Shaping a nanobody against a DUF2007 domain-containing protein

This site on a DUF2007 domain-containing protein from Bacteroidota mixed greasy helical side chains with acidic groups and exposed backbone. A binder had to cover the former without stripping the latter of hydrogen-bond partners. Nothing was assayed; all structures and effects on binding were computed.

Target sequence: MTDYIKIFEGNFITVQLIKSRLEEIGINPVIKDENESGRLSGFAGARLPEVFVHKSEEEKARPIIESIQNETEA

Starting nanobody: EVQLLESGGGEVQPGGSLRLSCAASGSTVSRHLMSWYRQAPGKQREWVSTILRTGSIVYAESVKGRFTISRDNAKNTLYLQMSSLRAEDTAVYYCARLDLSNYYDYFEDGYWGQGTLVTVKP

This is the structural model for those sequences.
Amino acid sequence: MTDYIKIFEGNFITVQLIKSRLEEIGINPVIKDENESGRLSGFAGARLPEVFVHKSEEEKARPIIESIQNETEA
Amino acid sequence: EVQLLESGGGEVQPGGSLRLSCAASGSTVSRHLMSWYRQAPGKQREWVSTILRTGSIVYAESVKGRFTISRDNAKNTLYLQMSSLRAEDTAVYYCARLDLSNYYDYFEDGYWGQGTLVTVKP
Repeated sequence: MTDYIKIFEGNFITVQLIKSRLEEIGINPVIKDENESGRLSGFAGARLPEVFVHKSEEEKARPIIESIQNETEA
Repeated sequence: EVQLLESGGGEVQPGGSLRLSCAASGSTVSRHLMSWYRQAPGKQREWVSTILRTGSIVYAESVKGRFTISRDNAKNTLYLQMSSLRAEDTAVYYCARLDLSNYYDYFEDGYWGQGTLVTVKP
């Protein structure tokens, strides 16, 4: 994972949508989620789910993530 | 006041099908992110599927290909069509309107129904 970068951090549902959309175009992100259901385990020290992509895929991934963020904002 | 009322639960054999309904009042289902969750006895509540205001849909891997989320805007109702049901799908199913602007704990800020029980007999 030496060339993977964090490209997004946020709620579980948005992360799942990002994963799905990136996979549609052949990008396989790495998801780091301490709570598999997207629920924080307590408040102290808990971390939001995170999305990582290989740095060579960053330029293709960022517009997709931005589009999804616009869809999930209401 | 936002109210969500689930129905359509019941007993079914493995491989069977059910359609769950979630009737909404005080809120328009097509203008919000709407989700299905489920909770089996002794387990944490588990995300099943979400439909966004735009119509975009996402499923949990465990139900992909077997469950279909949809909505009927004229009836202000969210649906979950379940097919190829398995024993592990036995749970109380909840309809939810979630506000993702609270990215730390969207459960606390969401609206939830009381649930409808689905039992898949062994």

Numbering ran sequentially along each chain, not by an antibody scheme. Residues below belong to the binder unless assigned to the target. Each trial modified the parent, the best design up to then.

Trial 1 made Leu52→Tyr in CDR2, where leucine lay against target Leu17 and Glu71. Predicted binding was preserved, and the parent stayed. Tyrosine touched target Ile13, Leu17 and Thr72 and hydrogen-bonded to the Ile13 backbone, perhaps an even trade for leaving Glu71.

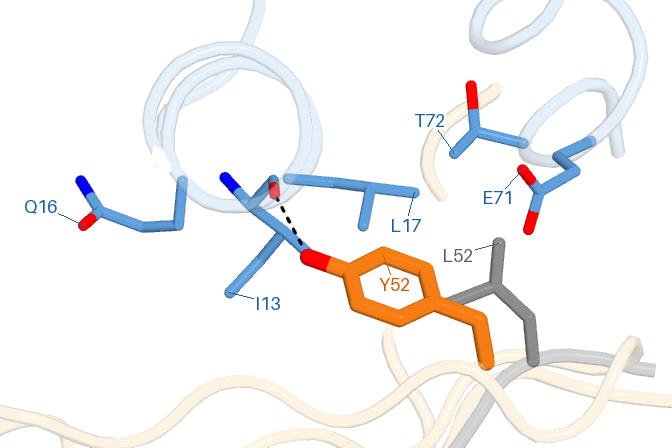
Leu52→Tyr near target Ile13, Leu17 and Thr72, with the old side chain gray, the new orange and target residues blue. These views use one predicted model apiece and draw its polar contacts as dashes; the text follows the consensus of the predictions, so the two can differ.

Trial 2 made Thr54→Asn in CDR2, where threonine touched and hydrogen-bonded to target Glu71. Once it was introduced, the modelled interaction persisted about unaltered, and the parent stayed. Asparagine kept the bond, probably filling the same role.

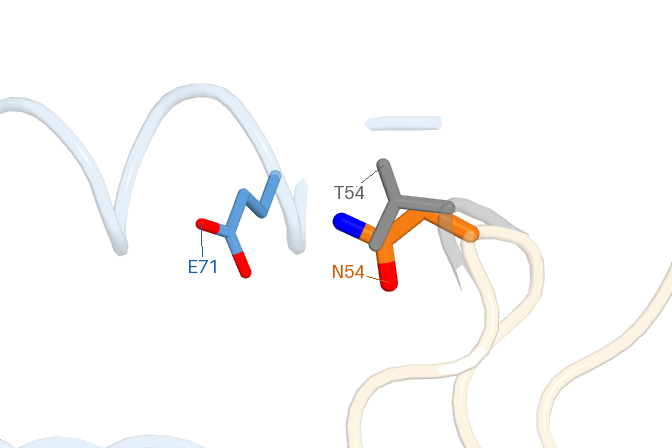
Thr54→Asn beside target Glu71.

Trial 3 made Asp105→Tyr + Phe107→Ile + Gly110→Ile in CDR3. Asp105 grazed target Phe43, Phe107 grazed target Arg39, and Gly110 had no steady partner. The mutant was predicted to be affinity-enhancing and became the parent. In a shifted pose, Tyr105 met target Leu48 and bonded backbone to backbone with target Asn11, while both isoleucines made glancing contacts. The loop may have seated better, but no single substitution could be credited.

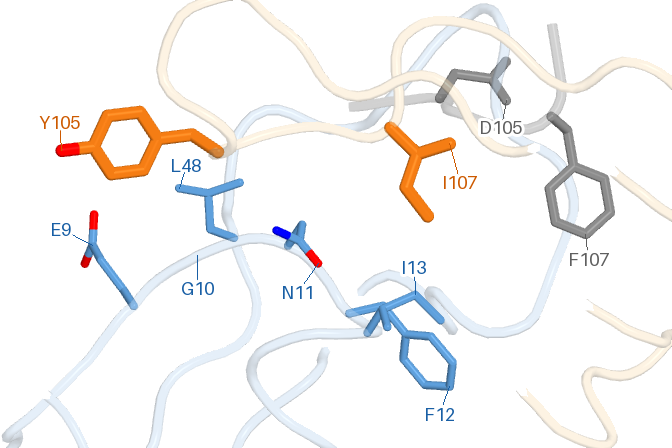
Asp105→Tyr + Phe107→Ile near target Asn11, Ile13 and Leu48, with the old binder laid onto the new pose.

Trial 4 made Leu52→Tyr + Ser56→Phe. Leu52 now touched target Leu17 and Thr72, and Ser56 in CDR2 hydrogen-bonded to target Arg21 and Glu71. Computed affinity turned out far lower, and both were discarded. Tyrosine bonded to target Thr14, but phenylalanine merely rested against serine's charged partners, plausibly depriving them of hydrogen bonds.

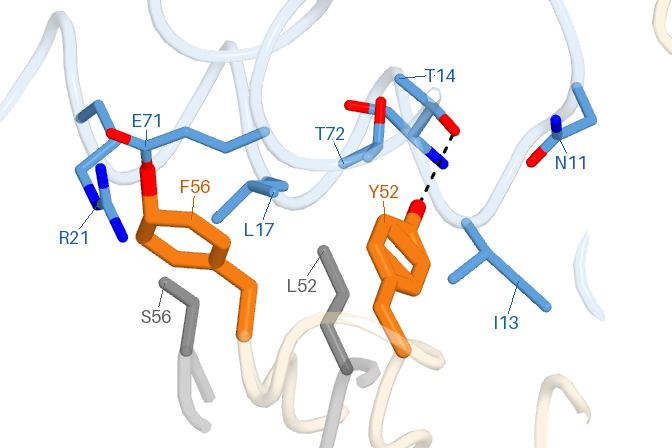
Leu52→Tyr + Ser56→Phe near target Thr14, Arg21 and Glu71.

Trial 5 made Thr54→Lys, replacing the threonine bonded to target Glu71. The binder was expected to grip about as tightly as the parent, which stayed. Lysine touched that glutamate and bonded to the target's Asn70 backbone, apparently exchanging one bond for another.

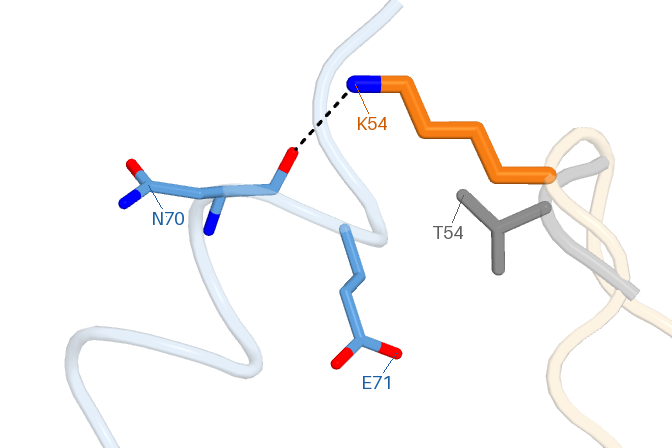
Thr54→Lys beside target Asn70 and Glu71.

Trial 6 made Tyr104→Ile in CDR3, where tyrosine touched target Glu73 and its backbone bonded to target Asn11. Predicted binding was diminished, so tyrosine stayed. Isoleucine held no steady contact; its shorter, branched side chain may have altered the loop.

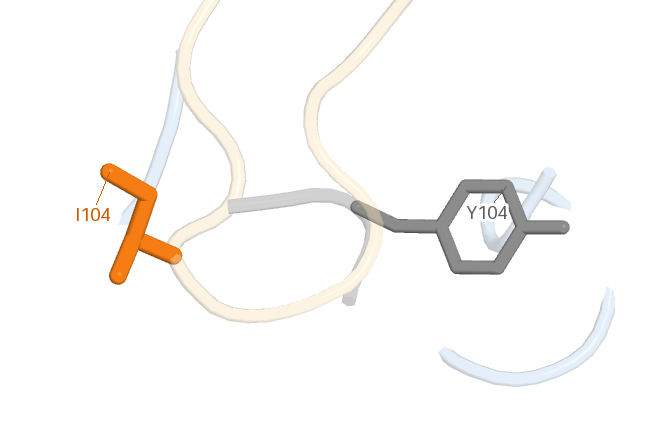
Tyr104→Ile, with the old binder laid onto the new pose and no target residue close enough to draw.

Trial 7 made Ser56→Leu + Val58→Ile + Leu98→Phe. Ser56 bonded to target Arg21 and Glu71, Val58 in CDR2 touched target Gln16 and Leu17, and Leu98 in CDR3 touched target Ile13. With these introduced, the modelled interaction weakened greatly, and the set was dropped. The pose was too uncertain for contacts to explain why.

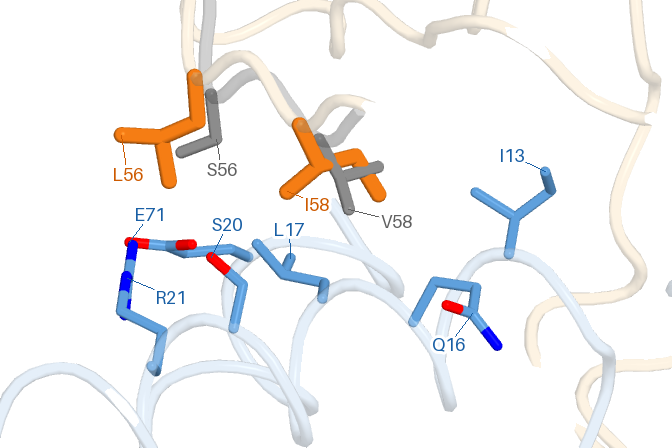
Ser56→Leu + Val58→Ile near target Gln16, Leu17, Arg21 and Glu71.

Trial 8 made Leu98→Tyr, where leucine leaned on target Ile13. The prediction classed it as affinity-reducing, and leucine stayed. Tyrosine found no lasting partner, and Tyr105 lost its backbone pairing with target Asn11, suggesting that the larger ring disturbed CDR3.

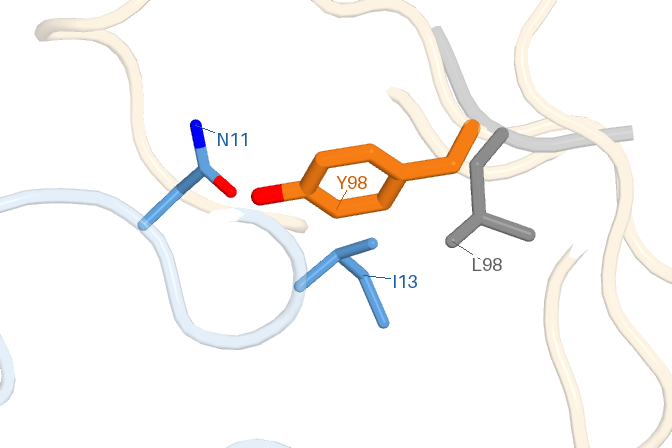
Leu98→Tyr near target Asn11 and Ile13.

Trial 9 made Leu52→Tyr + Asp109→Glu. Leu52 touched target Leu17 and Thr72, while Asp109 in CDR3 had no steady contact. Computed affinity came out higher, and both were kept. Tyrosine lay against target Ile13, Leu17 and Thr72 and bonded to the side chain and backbone of target Thr14. Glu109 found no partner, making tyrosine the likelier contributor, though this trial did not separate them.

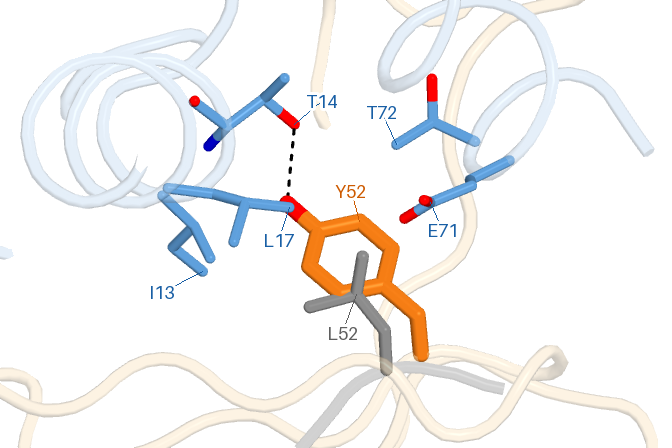
Leu52→Tyr among target Ile13, Thr14, Leu17 and Thr72.

Trial 10 made Ile107→Val + Glu108→Ile in CDR3. Ile107 touched target Asn11 and Phe43 and paired backbones with target Gly42; Glu108 grazed target Phe43. The binder was expected to grip more loosely than the parent, which stayed. Valine made only glancing contacts, Ile108 no steady ones, and Tyr52 lost its bonds to target Thr14 as the pose shifted, so the damage may have spread beyond CDR3.

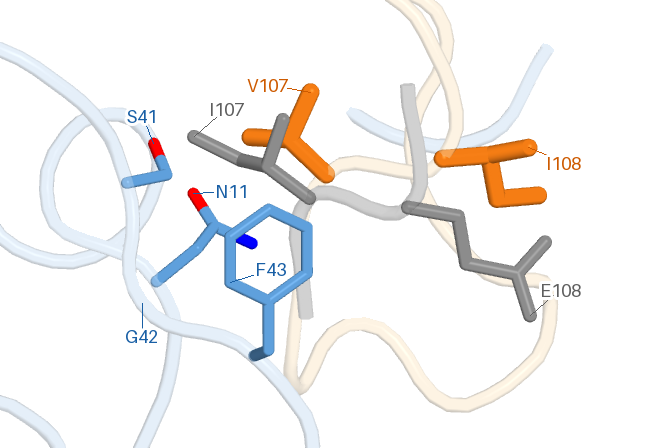
Ile107→Val + Glu108→Ile near target Asn11, Gly42 and Phe43.

Trial 11 made Leu100→Gln in CDR3, where leucine only brushed target Asn11. Predicted binding was enhanced, and glutamine was carried forward. It hydrogen-bonded to the target's Asn11, Thr14 and Thr72 backbone. An amide both donates and accepts hydrogen bonds, which probably suited this polar spot better than hydrocarbon.

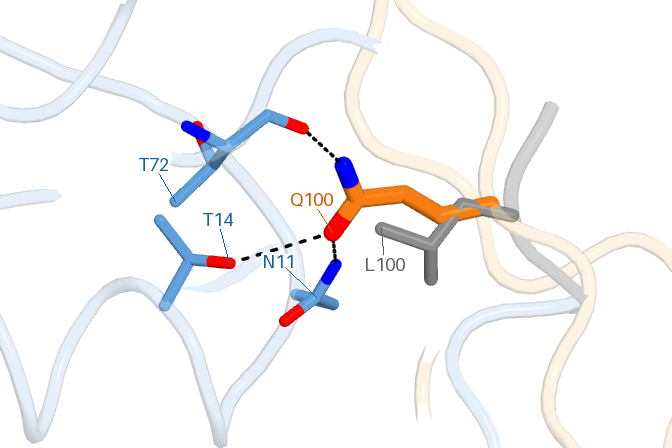
Leu100→Gln among target Asn11, Thr14 and Thr72.

Trial 12 made Thr54→Ser + Ile110→Gly. Thr54 touched target Glu71 and bonded to its backbone; Ile110 grazed target Leu40 and Phe43. Once both were introduced, the modelled interaction weakened sharply, and neither was kept. Serine bonded to the glutamate's side chain instead, and glycine had no steady contact. The pose shifted and Tyr52 lost its bonds to target Thr14, a possible cause.

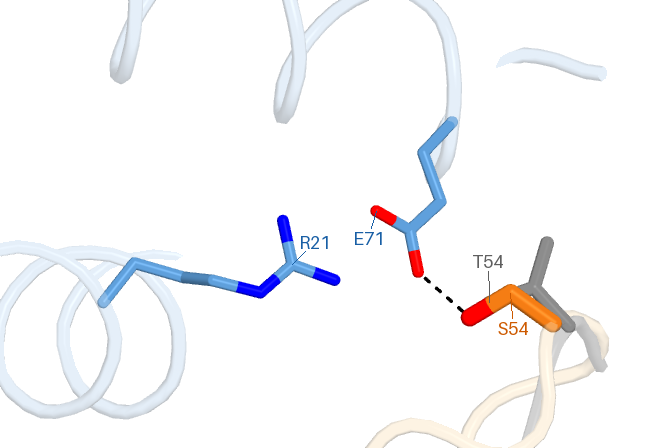
Thr54→Ser near target Arg21 and Glu71, with the old binder laid onto the new pose.

Trial 13 made Thr54→Ser alone, at the same contact with target Glu71. It was predicted to be strongly affinity-reducing and was dropped. Serine again bonded to the side chain, and Tyr52 again lost target Thr14. Removing threonine's methyl group thus sufficed for a large loss, perhaps by changing how CDR2 sat.

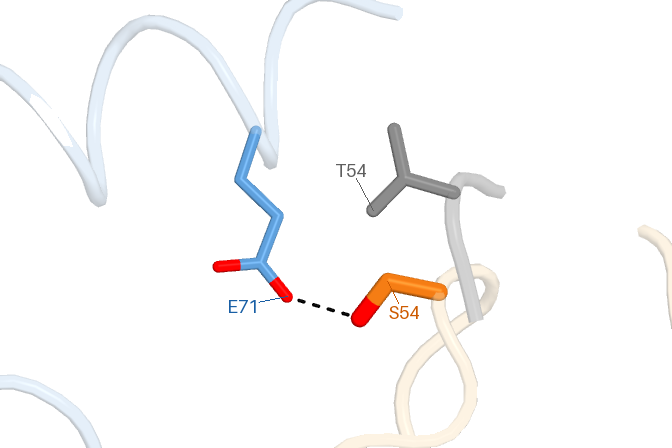
Thr54→Ser beside target Glu71.

Trial 14 made Thr54→Lys, where threonine still bonded to the target's Glu71 backbone. Computed affinity turned out higher, and lysine joined the parent. It repeated its trial 5 contacts and added a salt bridge to target Glu73. That charge pair likely explained why a previously neutral substitution helped in this background.

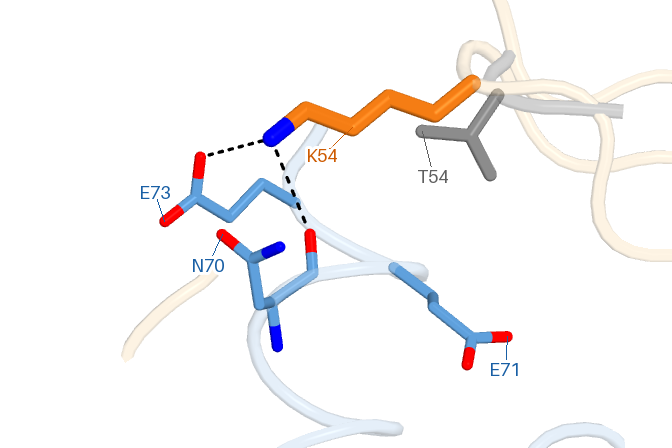
Thr54→Lys near target Asn70, Glu71 and Glu73.

Trial 15 made Leu98→Phe + Asn102→His + Tyr104→Arg in CDR3. Leu98 grazed target Ile13, Asn102 touched target Ala74 and bonded to its backbone, and Tyr104 brushed target Glu9, Gly10 and Leu48. The expected grip was looser than the parent's, so none was kept. Phenylalanine settled against target Ile13, but histidine lost its partner and arginine only skimmed target Asn11. Lost hydrogen bonds, including those from Tyr52 to target Thr14, may have outweighed the gains.

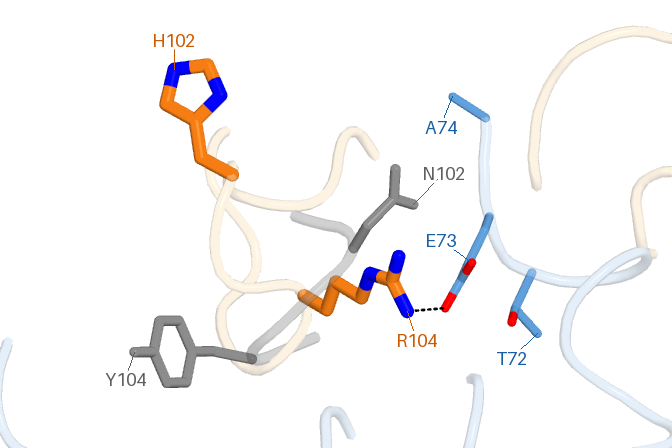
Asn102→His + Tyr104→Arg near target Thr72, Glu73 and Ala74.

Trial 16 made Tyr52→Leu, removing the ring that touched target Ile13, Leu17 and Thr72 and the hydroxyl bonded to target Thr14. Predicted binding was greatly diminished, and tyrosine stayed. Leucine reached only target Thr72, Lys54 lost its salt bridge, and Gln100 lost its bonds to target Asn11 and Thr14. Though neutral in trial 1, tyrosine now seemed to support the contacts acquired since.

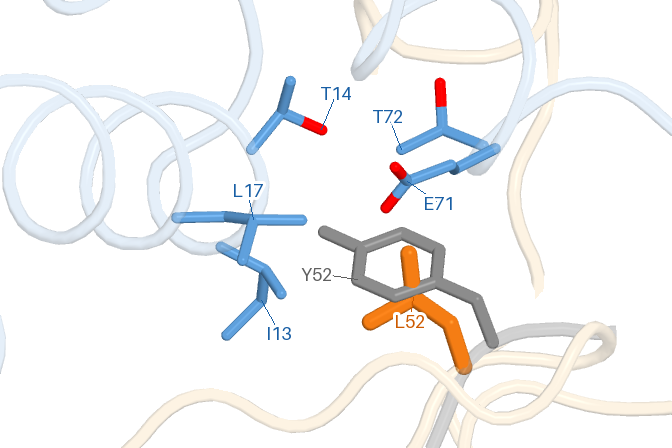
Tyr52→Leu near target Ile13, Thr14, Leu17 and Thr72.

Trial 17 made Ile110→Met, where isoleucine grazed target Leu40. With methionine introduced, the modelled interaction weakened, and the parent stayed. Methionine held no steady contact, the pose shifted, and Gln100 lost its hydrogen bonds to the target. The branched isoleucine may have helped position the loop.

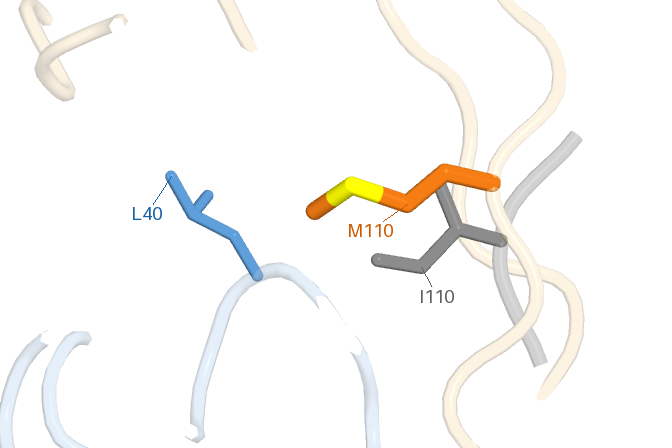
Ile110→Met near target Leu40.

Trial 18 made Tyr52→Arg, again replacing the tyrosine bonded to target Thr14. The prediction classed it as strongly affinity-reducing, and it was discarded. Arginine touched target Leu17, bonded to the target's Ile68 backbone and formed a salt bridge with target Glu71. These apparently could not replace the ring's fit or the bonds to target Thr14, which Gln100 also lost.

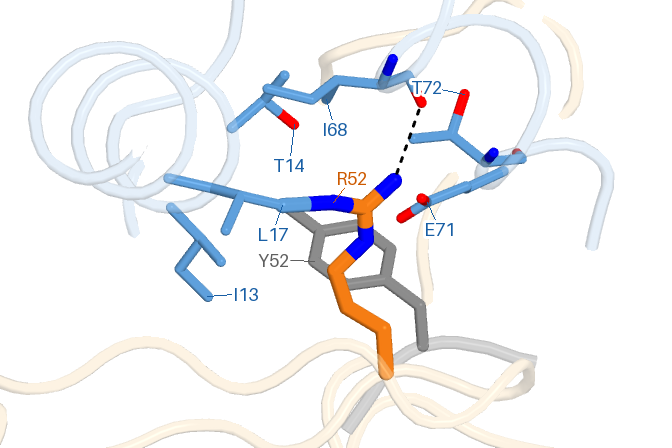
Tyr52→Arg near target Thr14, Leu17, Ile68 and Glu71.

Trial 19 made Asn102→Asp, where asparagine touched target Ala74 and bonded to its backbone. Computed affinity came out essentially unchanged, and asparagine stayed. Aspartate, similar in shape, kept a backbone bond there, which probably sufficed.

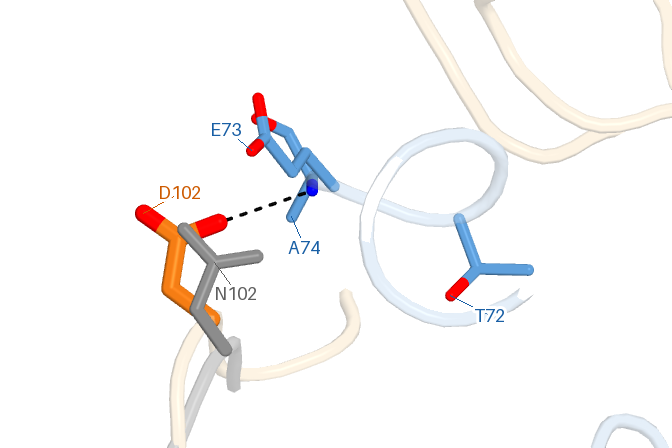
Asn102→Asp near target Thr72, Glu73 and Ala74.

The best design came from trial 14 and was predicted to bind far better than the start, with a confidently modelled interface. It carried Leu52→Tyr + Thr54→Lys + Leu100→Gln + Asp105→Tyr + Phe107→Ile + Asp109→Glu + Gly110→Ile.

Final sequence: EVQLLESGGGEVQPGGSLRLSCAASGSTVSRHLMSWYRQAPGKQREWVSTIYRKGSIVYAESVKGRFTISRDNAKNTLYLQMSSLRAEDTAVYYCARLDQSNYYYYIEEIYWGQGTLVTVKP

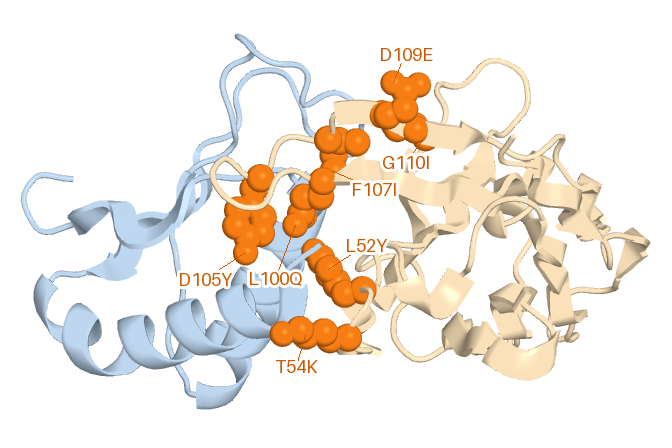
The final complex, with the target pale blue, the binder pale orange and side chains that differ from the start as orange spheres.

For this target, the predictions favored packing around its Ile13 and Leu17, supplied by binder Trp47, Thr50, Tyr52 and Val58, together with well-placed polar groups. The clearest preferences were tyrosine at 52, offering a ring and a hydroxyl for target Thr14; glutamine at 100, linking target Asn11, Thr14 and Thr72; and lysine at 54, when it could reach target Glu73. Tyr105, Ile107 and Ile110 were favored as a group, with Tyr105 pairing backbones with target Asn11, while position 102 accepted asparagine or aspartate.

In the parents tested, the predictions disfavored exchanging Tyr52 for leucine or arginine, and placing serine at 54, tyrosine at 98, isoleucine at 104 or methionine at 110. Bulky hydrophobic replacements for Ser56 also fared badly, though only tried in combination. Above all, the predictions favored keeping the hydrogen bonds around target Asn11 and Thr14 intact, even when substituting elsewhere.